Designing a nanobody against a Parafrankia HIRAN domain-containing protein

Target, a HIRAN domain-containing protein from Parafrankia (possibly one domain of it): MGRRWPTNAAGQTYGSLSDVDEAGDEPDLYLAQATNGRTGYLNRAECEAATGGTVSTLEEAAAWNRRLADLAAAGETISVPVYAEDGRTVVGRFEFANPAQGRVRPRPQRPPRSE

Starting nanobody binder, numbered sequentially along the chain: QVQLVESGGGLVQAGDSLRLSCAASGRPLSDYSTAWFRQAPGKEREFVAAIPLIGDKTYYADSVRGRFTISKDNAKNTVNLRMNSLKSEDTAIYYCAATIFIGLRLLLKPENYYYWGQGTQVTVSS

A model of the two together, with the target as the first chain:
Amino acid sequence: MGRRWPTNAAGQTYGSLSDVDEAGDEPDLYLAQATNGRTGYLNRAECEAATGGTVSTLEEAAAWNRRLADLAAAGETISVPVYAEDGRTVVGRFEFANPAQGRVRPRPQRPPRSE
Amino acid sequence: QVQLVESGGGLVQAGDSLRLSCAASGRPLSDYSTAWFRQAPGKEREFVAAIPLIGDKTYYADSVRGRFTISKDNAKNTVNLRMNSLKSEDTAIYYCAATIFIGLRLLLKPENYYYWGQGTQVTVSS
């Protein structure tokens, strides 16, 4: 049997990445510490969207790289809410480093494998 | 910007141990998920081990589980790979890598890593 996570009232699973054994067992909400020091949960889908983790084509990678460059030029970080266990109440924020503020190649640009 | 430099590779005999180190400069490794990948001649780069950006668990490819240990030293800004019970099939160039992604599914794939070291050769003779 796969890992069983507790669920909140919205049906979202939540837990710590420290308890994930296999890639297919990740919860919907990841335990994390916000920049304000509070402990809460990151939404997995929101994190993937915010960091470009769903990017799969060269066109998508180019658009994503332009977005990261725009954020860097505006002095903005890649930021997502940190939630309480209910997956809805915001208790703080989490910030990812923006790769475009350094070397130019924030997302590797290679052809996707054929489907 | 972060720069990664691997060290500690070399020629060893099967059964030996070896410790690889990856020194980072420019930014703290605590800002990134870190991993080791390896590439044998004629093969694609494959996942070896990772430490996600959040949490305190480490992950390993099945082929190295129980023999290799990845660790991060934030004070020295290094990520290390201790390799025990080396086999000839461990012969490869070993690469240190860093990314902002946190999901294990994403950390297994080399195309999701933004920063790479130059690699260090490990050769295991039988």
């Amino acid at each position: 049997m796969g890992r069983r996570w507790p669920t909140n009232a919205a049906g979202q699973t939540y837990g710590s990445l420290s308890d994930v054994d296999e890639a297919g067992d990740e919860p919907d909400l990841y335990l994390a510490q916000a920049t304000n020091g509070r402990t809460g949960y990151l939404n997995r889908a929101e994190c993937e969207a915010a960091t470009g983790g769903t990017v799969s084509t060269l066109e998508e990678a180019a658009a994503w790289n332009r977005r990261l460059a725009d954020l860097a030029a505006a002095g903005e970080t890649i930021s997502v809410p940190v939630y309480a266990e209910d997956g809805r109440t915001v208790v703080g924020r989490f910030e990812f480093a923006n790769p475009a503020q350094g070397r130019v190649r924030p997302r590797p640009q290679r052809p996707p494998r054929s489907e | 910007q972060v720069q990664l430099v691997e060290s500690g590779g070399g020629l060893v005999q099967a059964g030996d141990s070896l410790r690889l180190s990856c020194a980072a400069s420019g930014r703290p490794l605590s800002d990134y998920s870190t991993a080791w990948f390896r590439q044998a001649p004629g093969k694609e780069r494959e996942f070896v081990a990772a430490i996600p950006l959040i949490g305190d668990k480490t992950y390993y490819a099945d082929s190295v589980r129980g023999r290799f240990t990845i660790s991060k030293d934030n004070a020295k800004n290094t990520v290390n790979l201790r390799m025990n019970s080396l086999k000839s099939e461990d012969t490869a160039i070993y690469y240190c890598a860093a990314t902002i992604f946190i999901g294990l599914r994403l950390l297994l794939k080399p195309e999701n890593y933004y920063y790479w070291g130059q690699g260090t050769q490990v050769t295991v003779s039988s």

All structures and binding outcomes here were predicted by computation, and none was measured.

Mutant 1. L106Y/Y114D changed the binder's CDR3, where L106 grazed target E48 and G53, and Y114 rested against target P99 and R107. The predicted binding outlook was positive, making this the best design so far. Y106 fitted more closely against E48 and G53, and D114 formed a salt bridge with the target's R105. The binder's own R105 also gained a salt bridge to target E26. A fuller side chain and an acid facing the target's arginine-rich tail were both plausible gains, but their shares could not be separated.

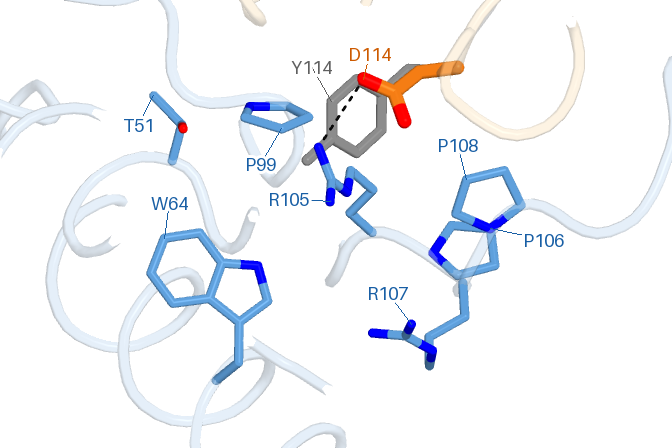
Y114D near target P99, R105 and R107, with the old side chain gray, the new one orange and target residues blue. In every panel, a dashed line is a polar contact in that particular model; a bond that most other predictions lack is treated as absent in the text.

Mutant 2. R105K replaced a binder CDR3 arginine that made salt bridges to target E26 and E48 while lying close to the like-charged target R44. The variant showed essentially unchanged predicted binding and was not kept. Lysine held only the E48 bridge, but the close approach to R44 also disappeared, so the loss and the relief may have cancelled.

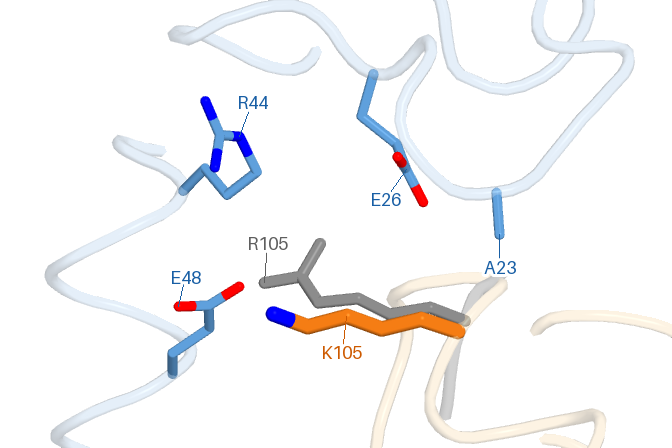
R105K with target E26, R44 and E48.

Mutant 3. R27D/L104D altered binder R27 in CDR1, which brushed target A97 and Q101, and L104 in CDR3, which lay against target E22 and A23 and hydrogen-bonded through its backbone to E26. With these mutations, the complex was predicted to be far less stable. No reliable binding arrangement emerged. An aspartate at 104 would face an acidic target loop, making repulsion a reasonable suspect, although R27D could have contributed.

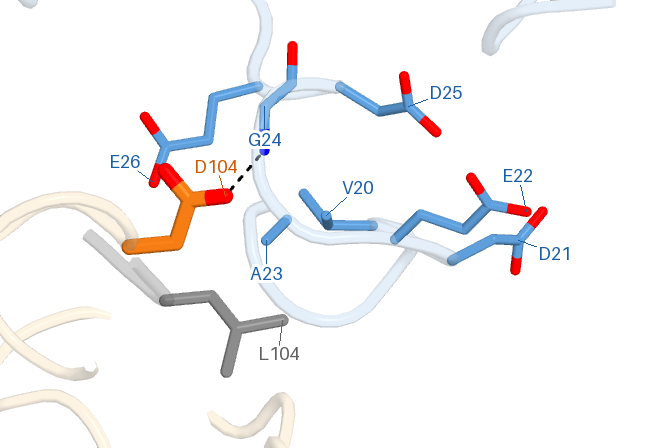
L104D beside target E22, A23, D25 and E26.

Mutant 4. Y32F/R105K combined removal of the hydroxyl from binder Y32, a CDR1 residue resting on target A97, with replacement of the arginine that bridged target E26 and E48. The predicted outlook was neutral, and neither mutation was retained. F32 still met A97, and K105 again bridged only E48. Since R105K alone had also been neutral, the tyrosine's hydroxyl appeared dispensable.

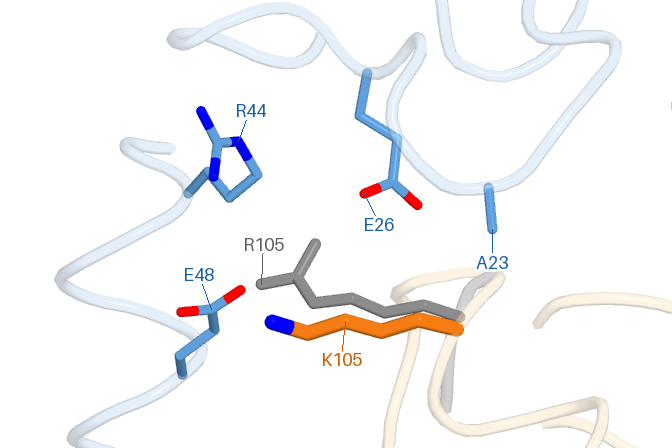
R105K, as part of the double mutant, near target E26, R44 and E48.

Mutant 5. I100P/N112D changed binder I100, nestled among target T51, F96, A97 and P99, and N112, also in CDR3, which only skimmed target P108. The variant showed greatly reduced predicted binding. Its placement on the target was too uncertain to read contacts from. Proline restricts the backbone and lacks isoleucine's reach, so it may have disrupted this largely nonpolar contact, but N112D was not tested separately.

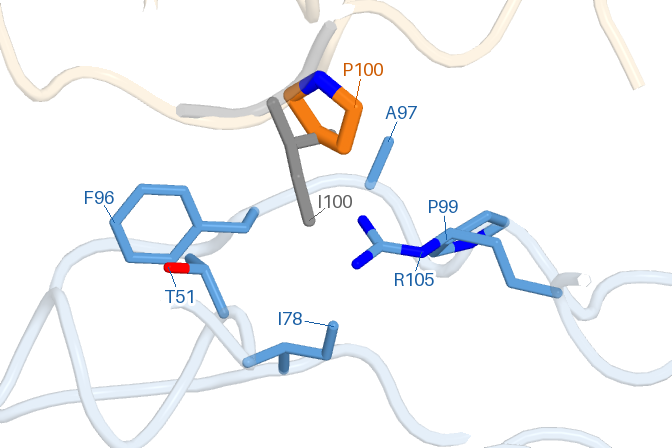
I100P laid onto the earlier design's pose, among target T51, F96, A97 and P99.

Mutant 6. G55D added an acidic side chain in the binder's CDR2, where the glycine had only slight contact with target S18. The resulting complex was expected to be much less stable. The prediction settled on no dependable pose, leaving the reason open. One possibility was that the new charge sat poorly beside binder D56 and the acidic target stretch following S18. A lightly touching position was evidently not free to take any residue.

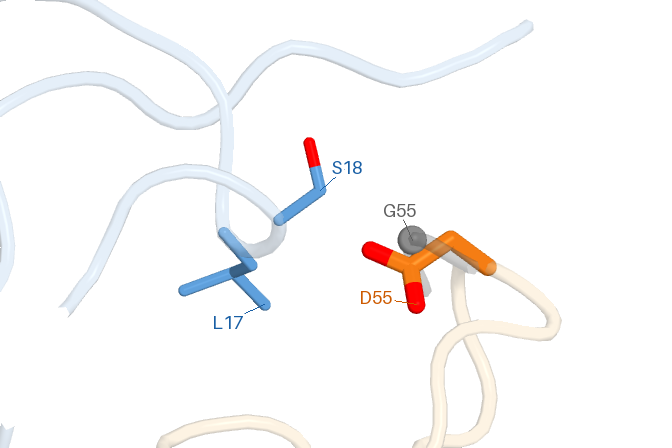
G55D next to target L17 and S18.

Mutant 7. Y32W enlarged the binder's CDR1 aromatic residue that leaned on target A97. The computed binding outlook was favorable, and Y32W joined L106Y/Y114D in the best design so far. Tryptophan touched the same alanine and found no new partner, so the contacts alone did not explain the gain. Its broader ring may have covered that small nonpolar surface more fully or steadied the neighboring binder loops.

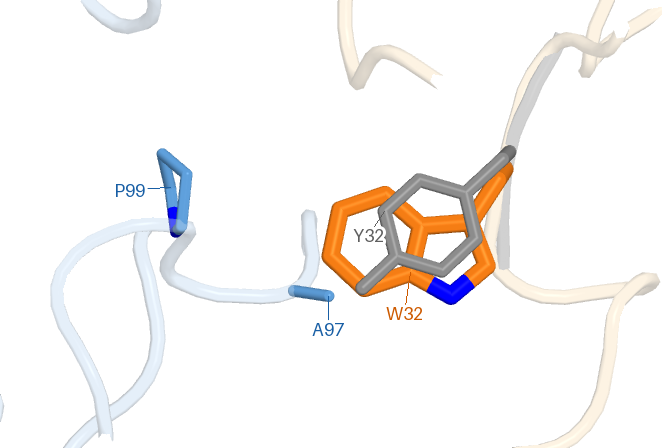
Y32W with target A97 and P99.

Mutant 8. K57G removed a binder CDR2 side chain that ran along target S18 and V20 and formed a salt bridge with D21. The variant showed reduced binding in the prediction and was set aside. Glycine kept only a faint contact with S18, and binder Y59 lost its hydrogen bond to the backbone of target V20. The lysine probably served in two ways, covering the surface with its hydrocarbon stem and pairing its charged tip with the acid.

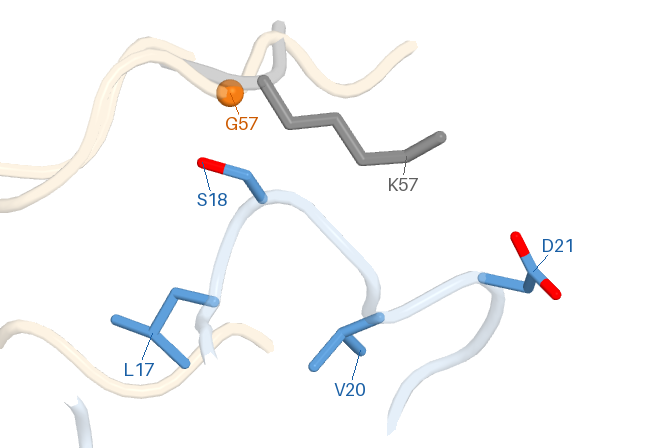
K57G alongside target S18, V20 and D21.

Mutant 9. I100R/G103H replaced the binder isoleucine lying among target T51, F96, A97 and P99, together with a CDR3 glycine that lightly met target E26 and Y30. With this pair, the modelled complex was less stable. R100 hydrogen-bonded to the T51 backbone and touched W64 and P99, but left F96 and A97. H103 contacted target E26, Y30, R44 and E48, with a hydrogen bond to Y30, while binder Y59 lost its bond to the target L17 backbone. The added polar contacts may not have repaid the lost nonpolar ones, though either mutation could have carried the cost.

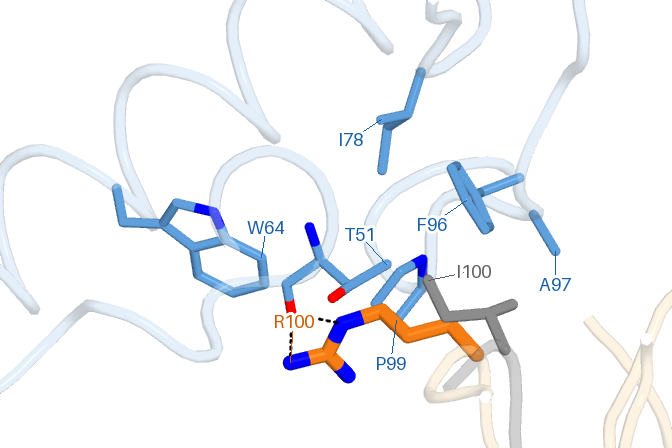
I100R with target T51, W64, F96, A97 and P99.

Mutant 10. D31N exchanged an acid for an amide in the binder's CDR1, at a residue that just reached target A97. The predicted outlook for binding was negative, so D31 stayed. Asparagine made no consistent contact with the target. Losing so marginal a contact hardly accounted for the decline, and an effect on loop shape or overall charge remained conjecture.

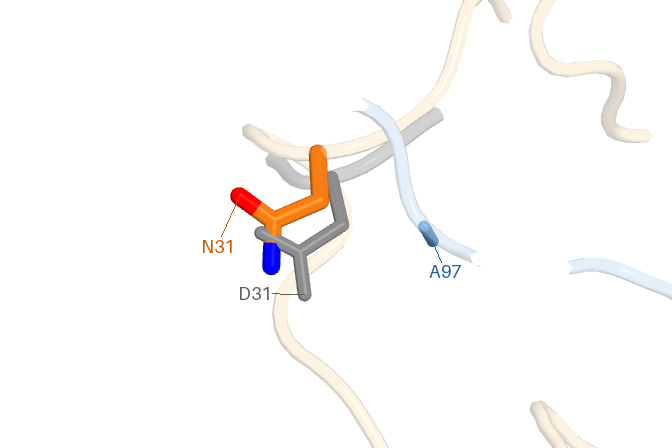
D31N near target A97.

Mutant 11. G103L put a branched nonpolar side chain on the binder's CDR3 glycine that grazed target E26 and Y30. The variant showed improved predicted binding and became the best design so far. Leucine settled against target L17, E26, R44 and E48, and binder Y106 gained a hydrogen bond to E48. In exchange, binder L53 left target F94, Y59 lost its bond to the L17 backbone, and L104 lost its backbone bond to E26. Filling the space probably outweighed these losses, since even charged residues offer hydrocarbon stems for a leucine to lie against.

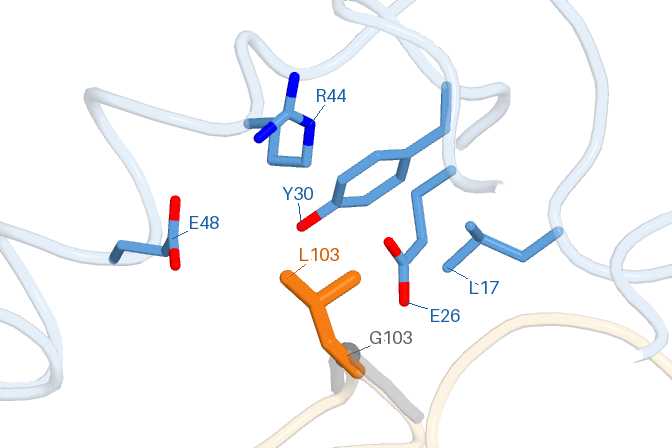
G103L among target L17, E26, Y30, R44 and E48.

Mutant 12. D56I/I100D changed binder D56 in CDR2, which hydrogen-bonded to target S18 through both side chain and backbone, and I100, which sat against target T51, F96, A97 and P99. The complex was predicted to be far less stable with these mutations. No trustworthy pose was obtained. Isoleucine could not supply the side-chain bond to S18, and aspartate brought a charge to a mostly nonpolar patch, so either might have been responsible.

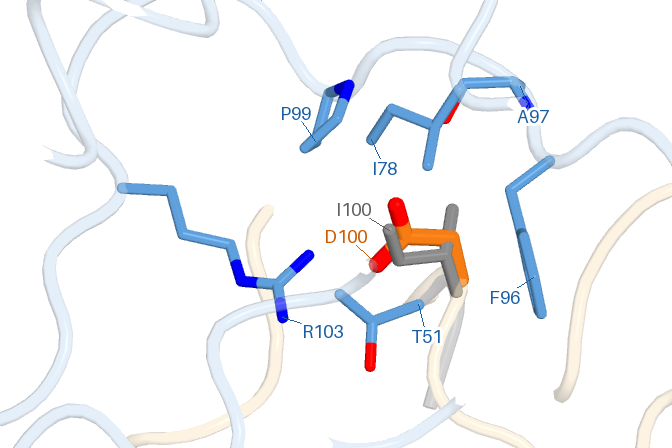
I100D superimposed on the earlier design's pose, near target T51, F96, A97 and P99.

Mutant 13. I100Q changed only the binder isoleucine touching target T51, F96, A97 and P99, giving it a neutral polar side chain. The predicted binding outlook was strongly negative. Glutamine hydrogen-bonded to the T51 backbone and kept P99, but lost F96 and A97. New contacts from binder L53 to target F94 and binder I102 to target L17 did not compensate. This single mutation suggested that nonpolar coverage at 100 was worth much more than a hydrogen bond.

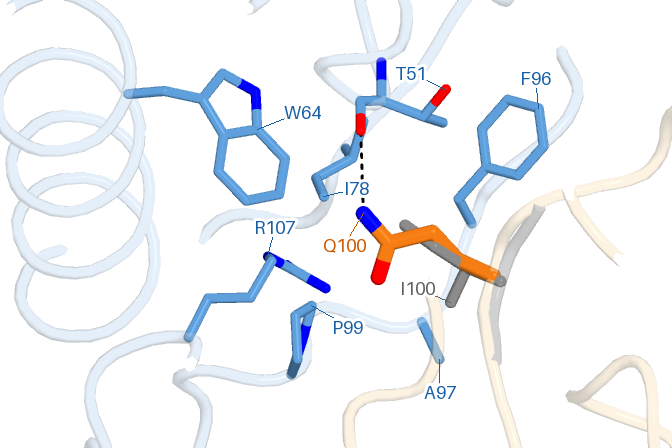
I100Q with target T51, F96, A97 and P99.

Mutant 14. I100T kept the branching of the binder isoleucine seated among target T51, F96, A97 and P99, in a shorter side chain bearing a hydroxyl. The variant showed sharply reduced computed binding. Threonine reached only A97, and binder Y59 lost contact with target D21. Branching alone was apparently insufficient, and the site seemed to need isoleucine's length and nonpolar character. Like every other replacement tried here, threonine was dropped.

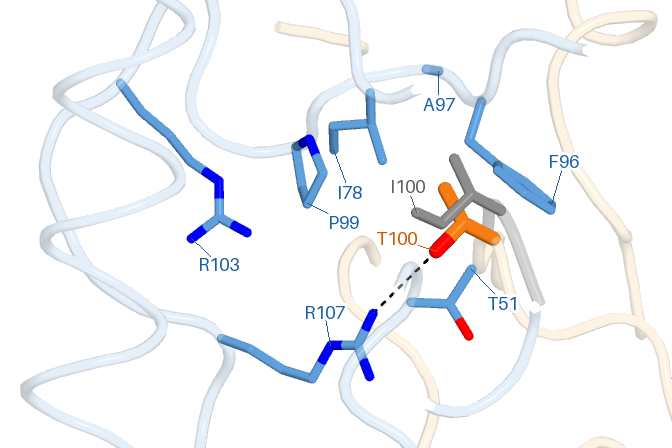
I100T beside target T51, F96, A97 and P99.

Mutant 15. G55T/Y113W altered the binder glycine skimming target S18 and CDR3 residue Y113, whose backbone hydrogen-bonded to target R110. The complex was expected to be about as stable as before, and the pair was not adopted. T55 hydrogen-bonded to S18 while binder D56 lost its bonds there, suggesting a trade. W113 had no persistent target contact, and binder I54 picked up target Y30. Position 55 could thus hold a side chain, at least in this pairing, which pointed toward charge as the trouble with G55D.

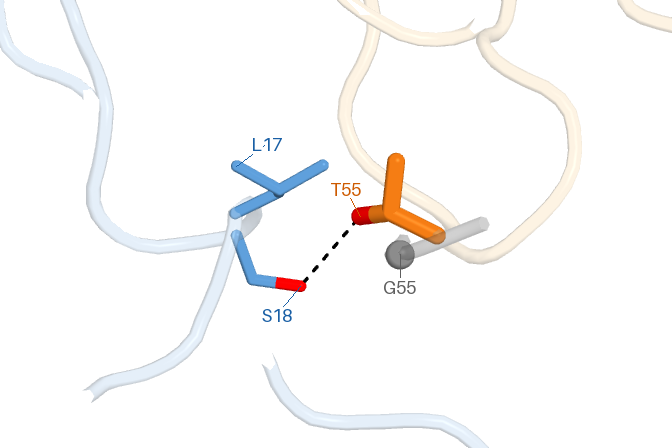
G55T next to target L17 and S18.

Mutant 16. I54K/N112F replaced binder I54 in CDR2, which lay against target L17 and F94, and N112, which by then had no regular target contact. The predicted outlook was strongly unfavorable. K54 kept F94 but lost L17, which binder I102 now touched, and F112 found no lasting partner. A charge among nonpolar residues was the likelier cause, although the phenylalanine could have disturbed CDR3.

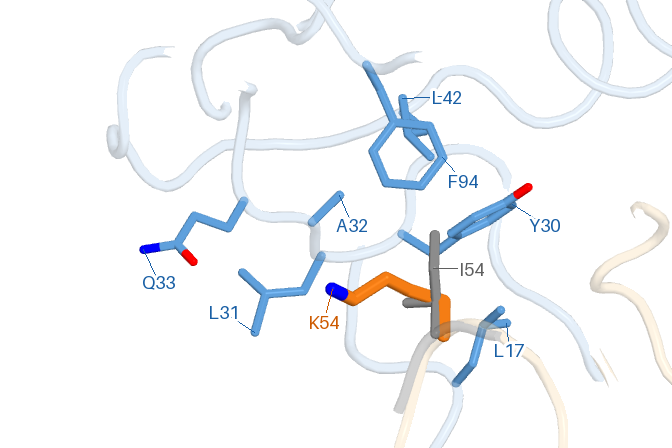
I54K among target L17, Y30, A32, L42 and F94.

Mutant 17. I54V shortened the same binder residue, between target L17 and F94, by one carbon. The variant showed about the same predicted binding, so isoleucine remained. Valine gave up L17 but touched target Y30, A32 and F94. Binder L53 regained F94, and binder K57 hydrogen-bonded to the target V20 backbone. This patch seemed able to accommodate a slightly smaller side chain that stayed nonpolar.

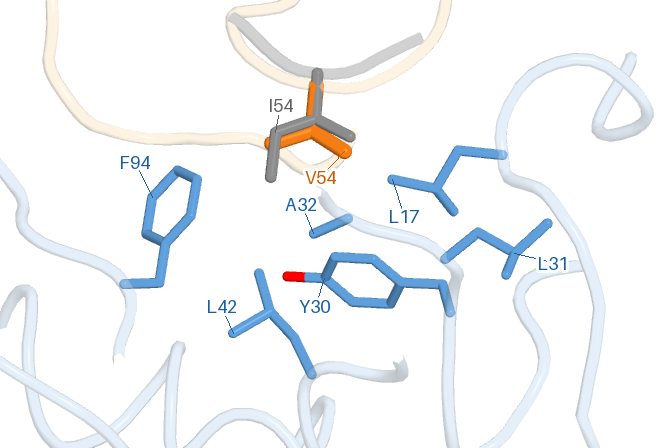
I54V with target L17, Y30, A32 and F94.

Mutant 18. Y106S/D114N changed binder Y106, which lay against and hydrogen-bonded to target E48 and the G53 backbone, and D114, which now touched target P99 and formed a salt bridge with target R103. With both mutations, the modelled complex was much less stable. S106 had no sustained target contact and N114 only brushed P99, while binder Q1 gained a contact with target V104. Serine was probably too short and asparagine lacked the charge. This supported the value of the Y106 and D114 pair without showing which mattered more.

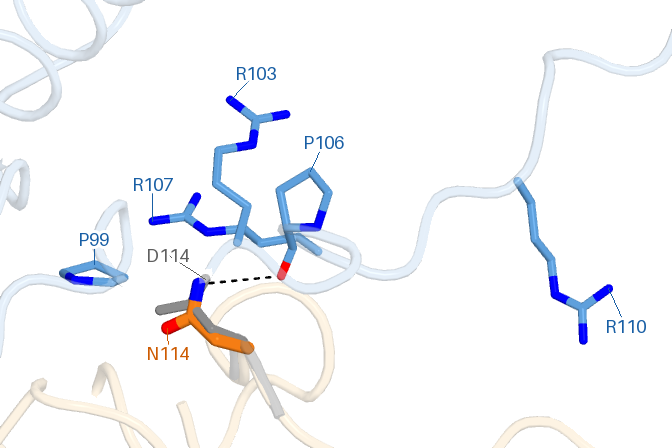
D114N near target P99, R103 and R107.

The best design overall was mutant 11, carrying Y32W/G103L/L106Y/Y114D. Its predicted binding was far better than that of the starting design, and its interface was modelled with confidence.

Final binder sequence: QVQLVESGGGLVQAGDSLRLSCAASGRPLSDWSTAWFRQAPGKEREFVAAIPLIGDKTYYADSVRGRFTISKDNAKNTVNLRMNSLKSEDTAIYYCAATIFILLRYLLKPENYDYWGQGTQVTVSS

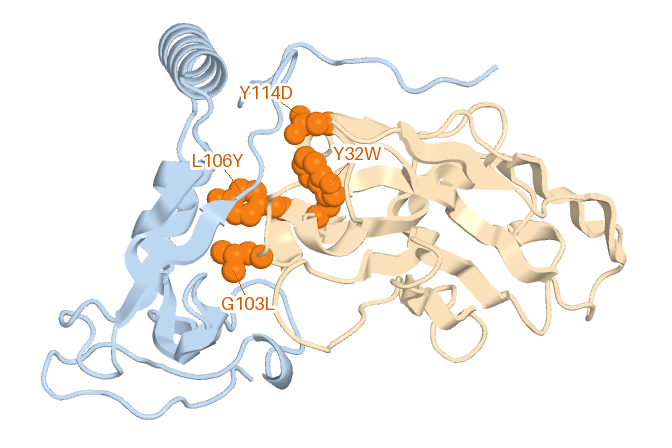
The whole final complex, with the target pale blue, the binder pale orange and side chains that differ from the start shown as orange spheres.

For this target, the predictions favored nonpolar contacts bordered by well-matched polar ones. The clearest requirement was isoleucine at binder position 100, against target T51, F96, A97 and P99. They also favored isoleucine or valine at 54 near target F94, leucine at 103 reaching target L17, and tryptophan at 32 over target A97. Binder L53, F101 and I102 supplied further nonpolar contacts but were never varied.

Around these, the predictions favored lysine at binder 57 for target D21, and arginine or lysine at binder 105 for target E48. Tyrosine at 106, facing target E48 and G53, and aspartate at 114, facing the target's arginine-rich tail, were favored as a pair. Target S18 kept a hydrogen-bonding partner in D56 or, in one neutral mutant, T55.

The changes to avoid, by the same predictions, were polar residues at binder 100, aspartate at 55, loss of the K57 side chain and, for unclear reasons, D31N. Proline or a charge at 100, lysine at 54 and aspartate at 104 also looked unfavorable, though each was seen only alongside another mutation.